The target is the G5 domain-containing protein of Schumannella soli.

Target sequence: MANAAVESARHHPQSFAAPVASETPTATPTPDPVVRYETVTETAPVAFDRVTVDDATRAAGTTAVTTAGVDGELTRVYRVTYTDDVETARELQTETVSRAPVAEVTSRGTYVAPPAPRYVAPAPAAPAPPASSGGTVNPGGYCGNVGATGVAANGKTYTCGAKGPDANGKYHWNA

Starting nanobody, numbered sequentially rather than by an antibody scheme: EVQLVESGGGVVQPGGSLRLSCVASRITSSLSIMAWYRQTPGNQRDWLATILSSGSTNYADSVKGRFTVSRDNAKNTVYLQMNSLRPEDTALYYCRDKLRDYWGQGTLVTVSS

All structures and binding effects described here are computational predictions, not experimental measurements.

## Mutant 1

With L52→D/S53→M in the binder's CDR2, affinity for the target will probably decrease. In the parent sequence, L52 rests against target V97, and S53 grazes target E95, T96 and V97. The mutant has no reliably modelled binding mode. A carboxylate may be ill suited to the spot beside a valine, although the effects of the two mutations cannot be separated.

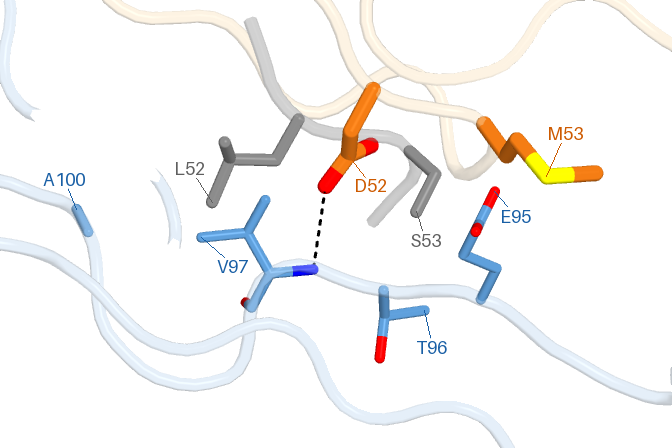
L52→D/S53→M near target E95, T96 and V97, with old side chains in gray, new ones in orange and target residues in blue. Each close-up shows one of several predicted models, with close polar atoms joined by dashes; the description keeps to bonds found in a majority of the models.

## Mutant 2

The K98→V/L99→K form of the binder is predicted to grip the target less tightly. In the parent CDR3, K98 forms a salt bridge with target D49 and a hydrogen bond to the backbone of target A47, while L99 lies against target L74. The mutant cannot be placed with confidence. It loses the amine at 98 and puts a charge at a hydrophobic contact, and either could contribute.

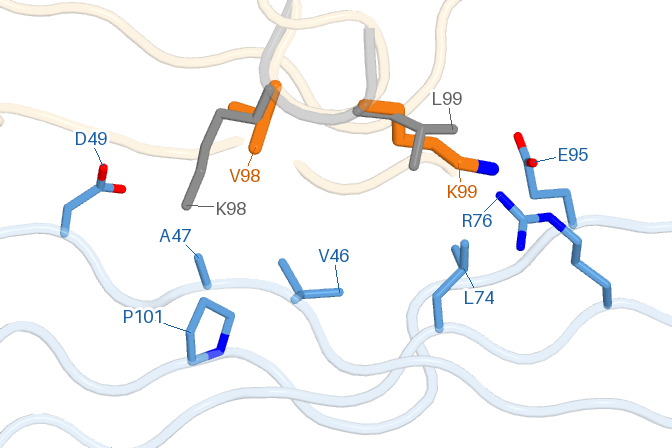
K98→V/L99→K superposed on the parent pose, with target A47, D49 and L74.

## Mutant 3

I33→F, in CDR1, makes predicted binding weaker. Binder I33 sits against target V46 and V97, and no dependable complex emerges with phenylalanine in its place. The rigid ring may be too bulky for the space beside these valines.

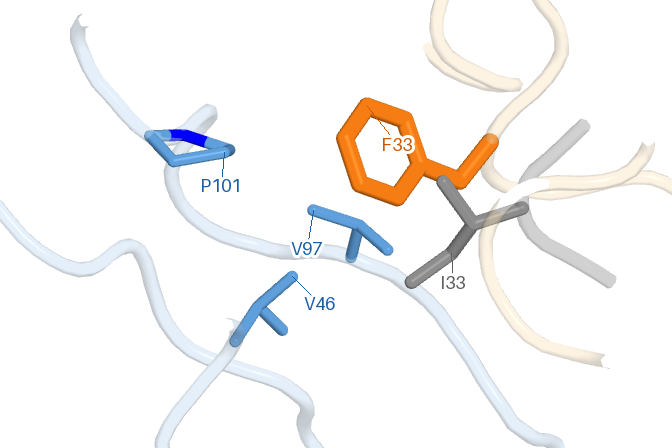
I33→F beside target V46, V97 and P101.

## Mutant 4

Affinity is expected to fall with I33→Q/K98→R. The mutations put a polar amide where binder I33 meets target V46 and V97, while keeping a positive charge at the position paired with target D49. The mutant's pose is uncertain. Loss of hydrophobic contact is a plausible cause, but this pair does not isolate it.

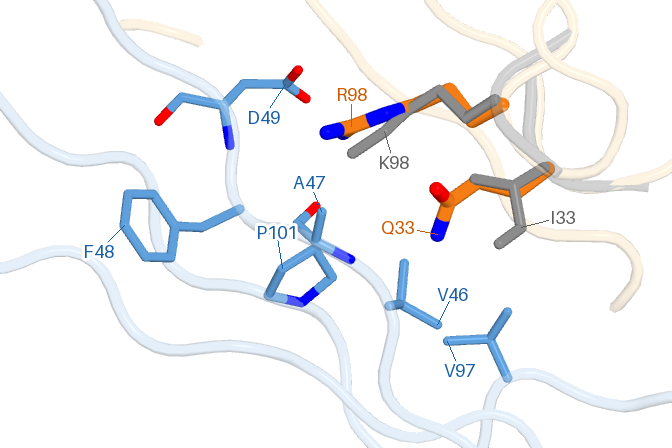
I33→Q/K98→R overlaid on the parent pose, near target V46, D49 and V97.

## Mutant 5

The R96→H/K98→V binder is modelled as holding the target less tightly. Both original CDR3 residues form salt bridges with target D49, whereas histidine is short and mostly neutral and valine carries no charge. No clear binding mode is found, possibly because the target carboxylate loses both of its charged partners.

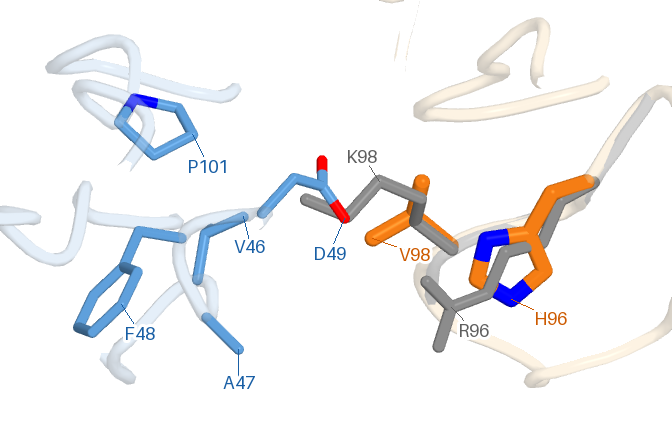
R96→H/K98→V placed on the parent pose, with target A47, F48 and D49.

## Mutant 6

L99→V, in CDR3, strengthens computed binding. Valine keeps the contact with target L74, and the neighbouring binder K98 gains packing against target V46 and a backbone-to-backbone hydrogen bond with target A47. Binder W47 and L52 lose their packing against target A103 and V97, respectively. The smaller side chain may let CDR3 settle closer to the target backbone. This mutant becomes the parent sequence.

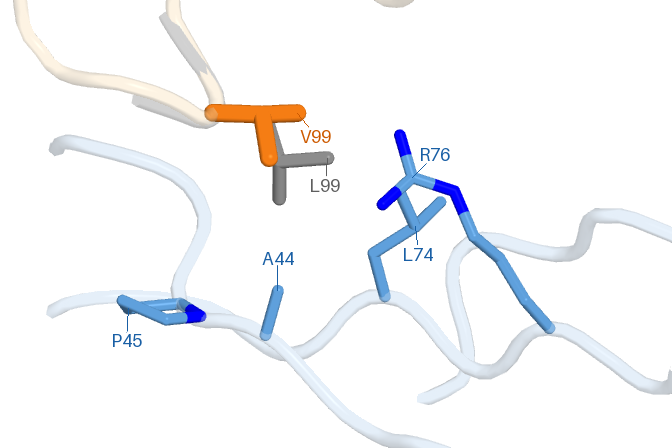
L99→V near target A44, P45, L74 and R76, with the previous binder superposed on the new pose.

## Mutant 7

With D101→S, affinity for the target will probably drop. Binder D101, in CDR3, leans on target A47, which the shorter serine hardly reaches. A hydrogen bond appears between binder W47 and target D49, but it seems not to make up for the reduced packing.

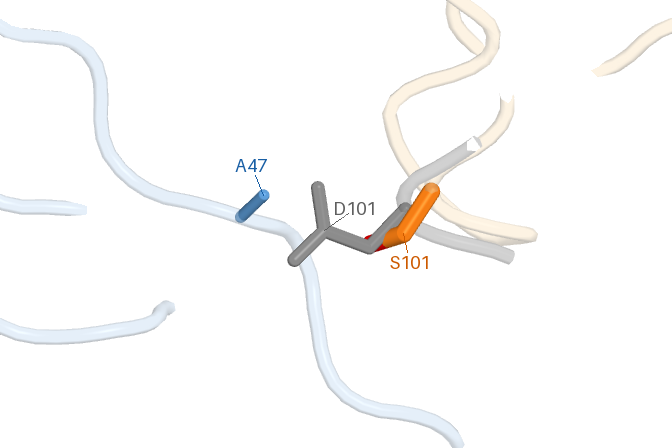
D101→S next to target A47.

## Mutant 8

The I33→V/K98→Y form is predicted to grip the target far less tightly. In the parent sequence, both residues touch target V46, and K98 also bonds with target A47 and D49. The mutant yields no trustworthy pose. Trimming the side chain at 33, adding a large ring at 98, or both may spoil the fit around target V46.

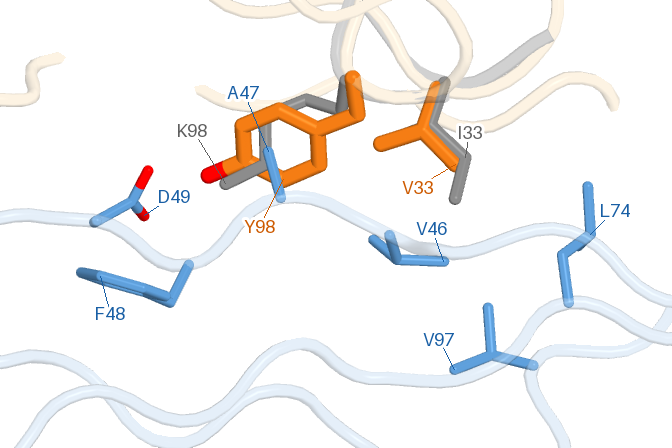
I33→V/K98→Y superposed on the parent pose, with target V46, A47 and D49.

## Mutant 9

S32→Y/R96→F makes modelled binding much weaker. Binder S32, in CDR1, hydrogen-bonds to target E95, while binder R96 pairs with target D49 and bonds to the backbone of target F48. The mutant's placement is unresolved. Phenylalanine can make neither of the arginine's interactions, which may explain the loss, though the bulk of tyrosine could also matter.

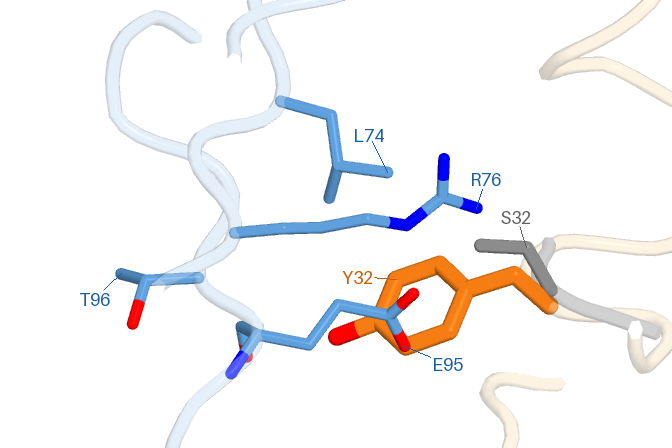
S32→Y overlaid on the parent pose, near target L74, R76 and E95.

## Mutant 10

Affinity is expected to rise sharply with S30→R/S54→L. In CDR2, S54 has no persistent contact with the target, but leucine reaches target L92 and T94. Position 30, in CDR1, makes no lasting contact as either serine or arginine. The added nonpolar packing is therefore the likelier explanation, although neither mutation is tested alone. Both enter the parent sequence.

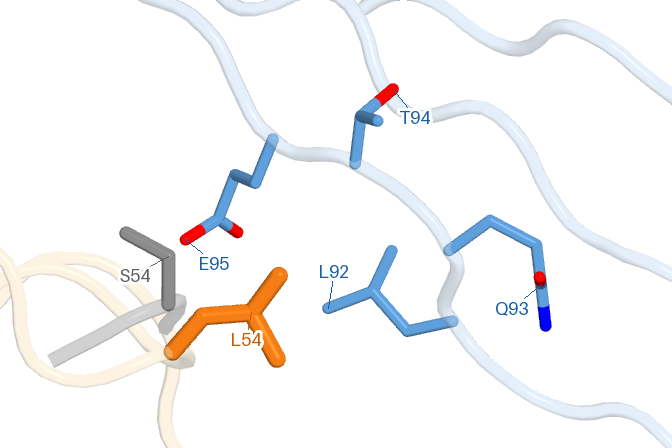
S54→L near target L92 and T94, with the previous binder superposed on the new pose.

## Mutant 11

The L54→I/V99→I binder has a looser predicted hold on the target. At 54, isoleucine still touches target L92 but exchanges target T94 for packing and a backbone hydrogen bond with target E95. At 99, where valine now only brushes the surface, isoleucine presses against target A44, V46 and L74. These added contacts do not readily explain the decline.

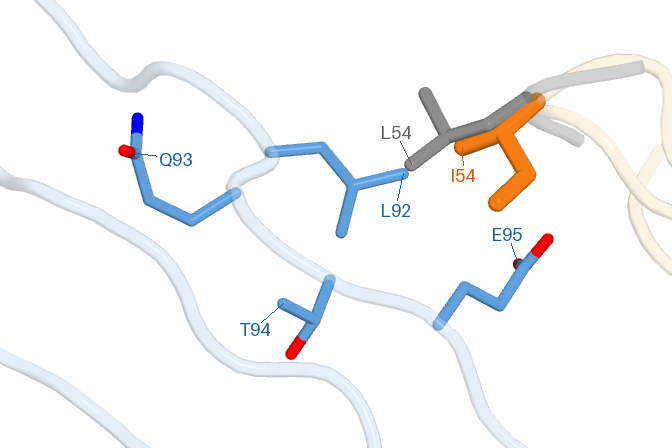
L54→I beside target L92, T94 and E95.

## Mutant 12

K98→R leaves computed binding essentially unchanged. Arginine reproduces the lysine's packing against target V46, hydrogen bonds with target A47 and salt bridge with target D49. This tolerance points to I33→Q as the liability in mutant 4, albeit on a different background. The parent sequence keeps K98.

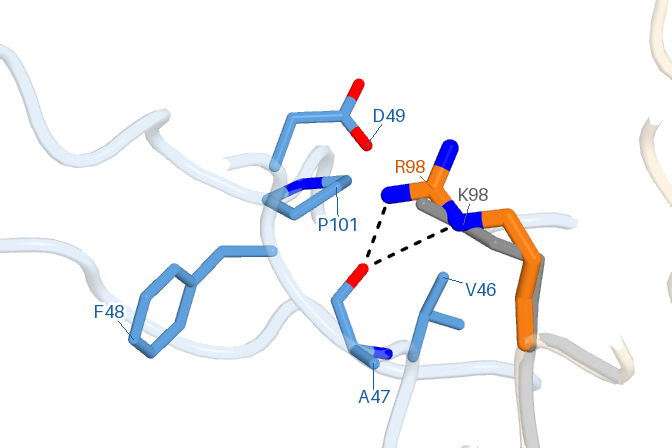
K98→R with target V46, A47 and D49.

## Mutant 13

With I33→R/L52→I, affinity will probably decrease steeply. Binder I33 is now seated against target V46 and L74, whereas binder L52 only skims target E95. No convincing complex is obtained for the mutant. Forcing a long, charged side chain onto a hydrophobic patch seems the greater problem, but a contribution from position 52 cannot be excluded.

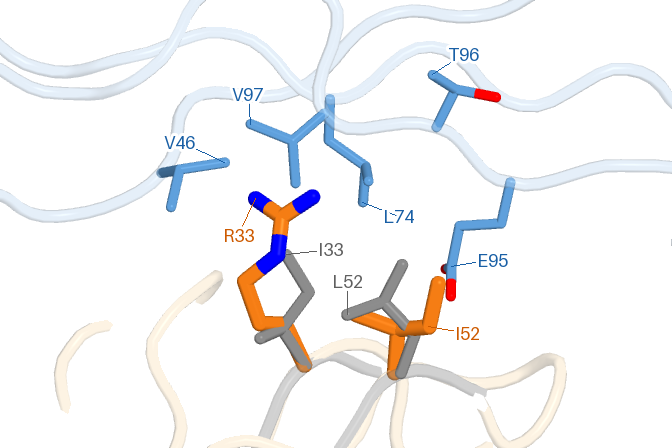
I33→R/L52→I placed on the parent pose, near target V46, L74 and E95.

## Mutant 14

The S53→G form is predicted to grip the target about as tightly as the parent sequence. This CDR2 position loses its side-chain hydrogen bond to target E95 but keeps the backbone one, suggesting that the hydroxyl adds little. The mutation is not carried forward.

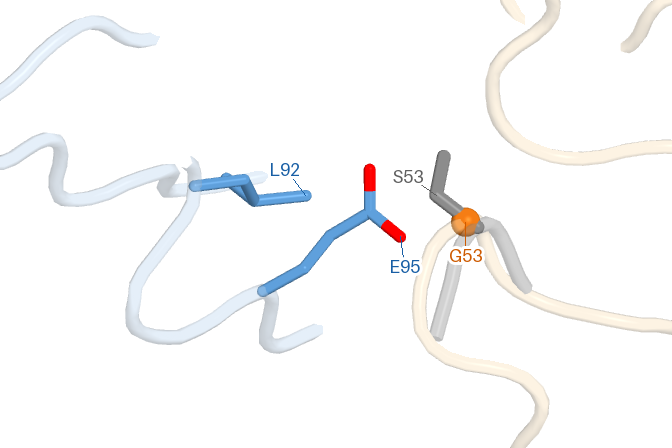
S53→G near target L92 and E95.

## Mutant 15

S32→E/K98→L makes predicted binding stronger. At binder position 32, a salt bridge with target R76 replaces the serine's hydrogen bonds to target R76 and E95. Binder L98 retains the backbone pairing with target A47 but gives up the lysine's other contacts, including the salt bridge to target D49. Binder R30 also comes close to the like-charged target R76. The new ion pair may outweigh these apparent costs, though the share of each mutation is unknown. Both are retained.

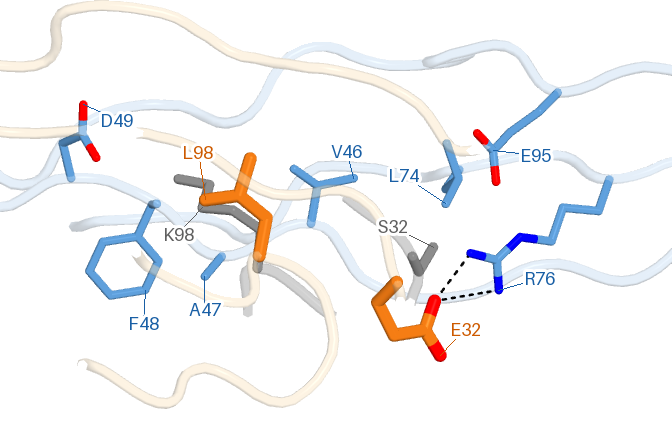
S32→E/K98→L with target A47, D49, R76 and E95.

## Mutant 16

Affinity is expected to fall greatly with E32→T/R96→Y. The mutations remove the charges that pair binder E32 with target R76 and binder R96 with target D49, along with the arginine's hydrogen bond to the backbone of target F48. The mutant has no well-defined pose, plausibly because two electrostatic anchors disappear together.

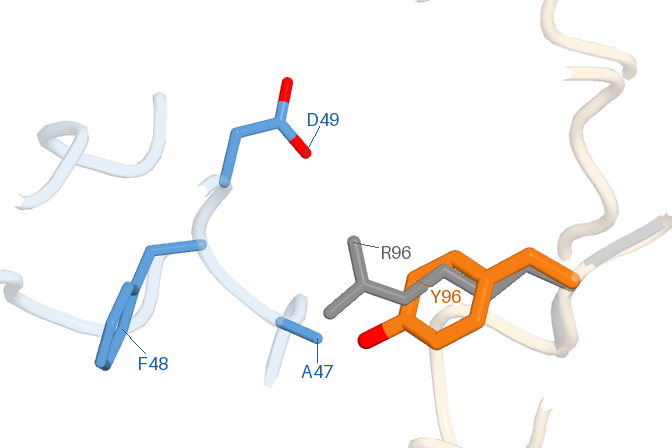
R96→Y superposed on the parent pose, with target A47, F48 and D49.

## Resulting design and target preferences

The best design carries S30→R/S32→E/S54→L/K98→L/L99→V and is predicted to bind far more strongly than the starting nanobody.

Final sequence: EVQLVESGGGVVQPGGSLRLSCVASRITSRLEIMAWYRQTPGNQRDWLATILSLGSTNYADSVKGRFTVSRDNAKNTVYLQMNSLRPEDTALYYCRDLVRDYWGQGTLVTVSS

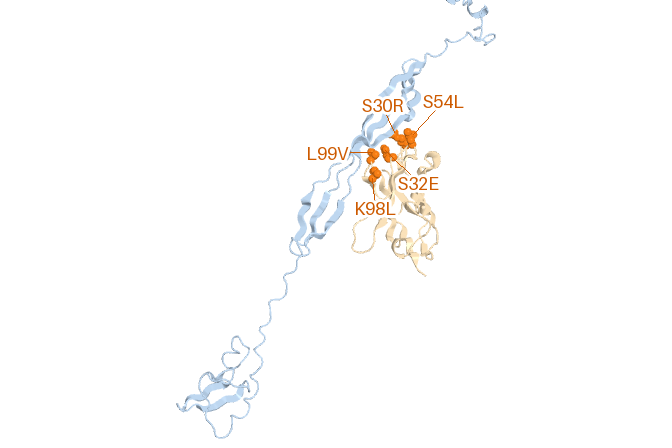
The whole final complex, with the target in pale blue, the binder in pale orange and side chains that differ from the start as orange spheres.

The predictions favor a binder that complements two target charges. Binder R96 pairs with target D49, supported by a hydrogen bond from framework Y37, and binder E32 pairs with target R76. Every mutant lacking R96 fares worse, although each also carries another mutation. A second positive charge at binder position 98 appears dispensable: lysine, arginine and leucine all support the backbone hydrogen bond to target A47.

The hydrophobic patches favor aliphatic side chains of particular sizes: binder I33 against target V46 and L74, binder L54 against target L92 and T94, and valine rather than leucine at binder position 99. Around them, binder D101 rests on target A47, framework Q44 engages target V51 and T52, and binder R30 and S53 hydrogen-bond to target Y78 and E95, respectively.

On the binder, the predictions argue against phenylalanine at 33 and serine at 101. With less certainty, because the evidence comes from paired mutations, they also favor avoiding polar or charged residues at 33 and aromatic replacements for R96.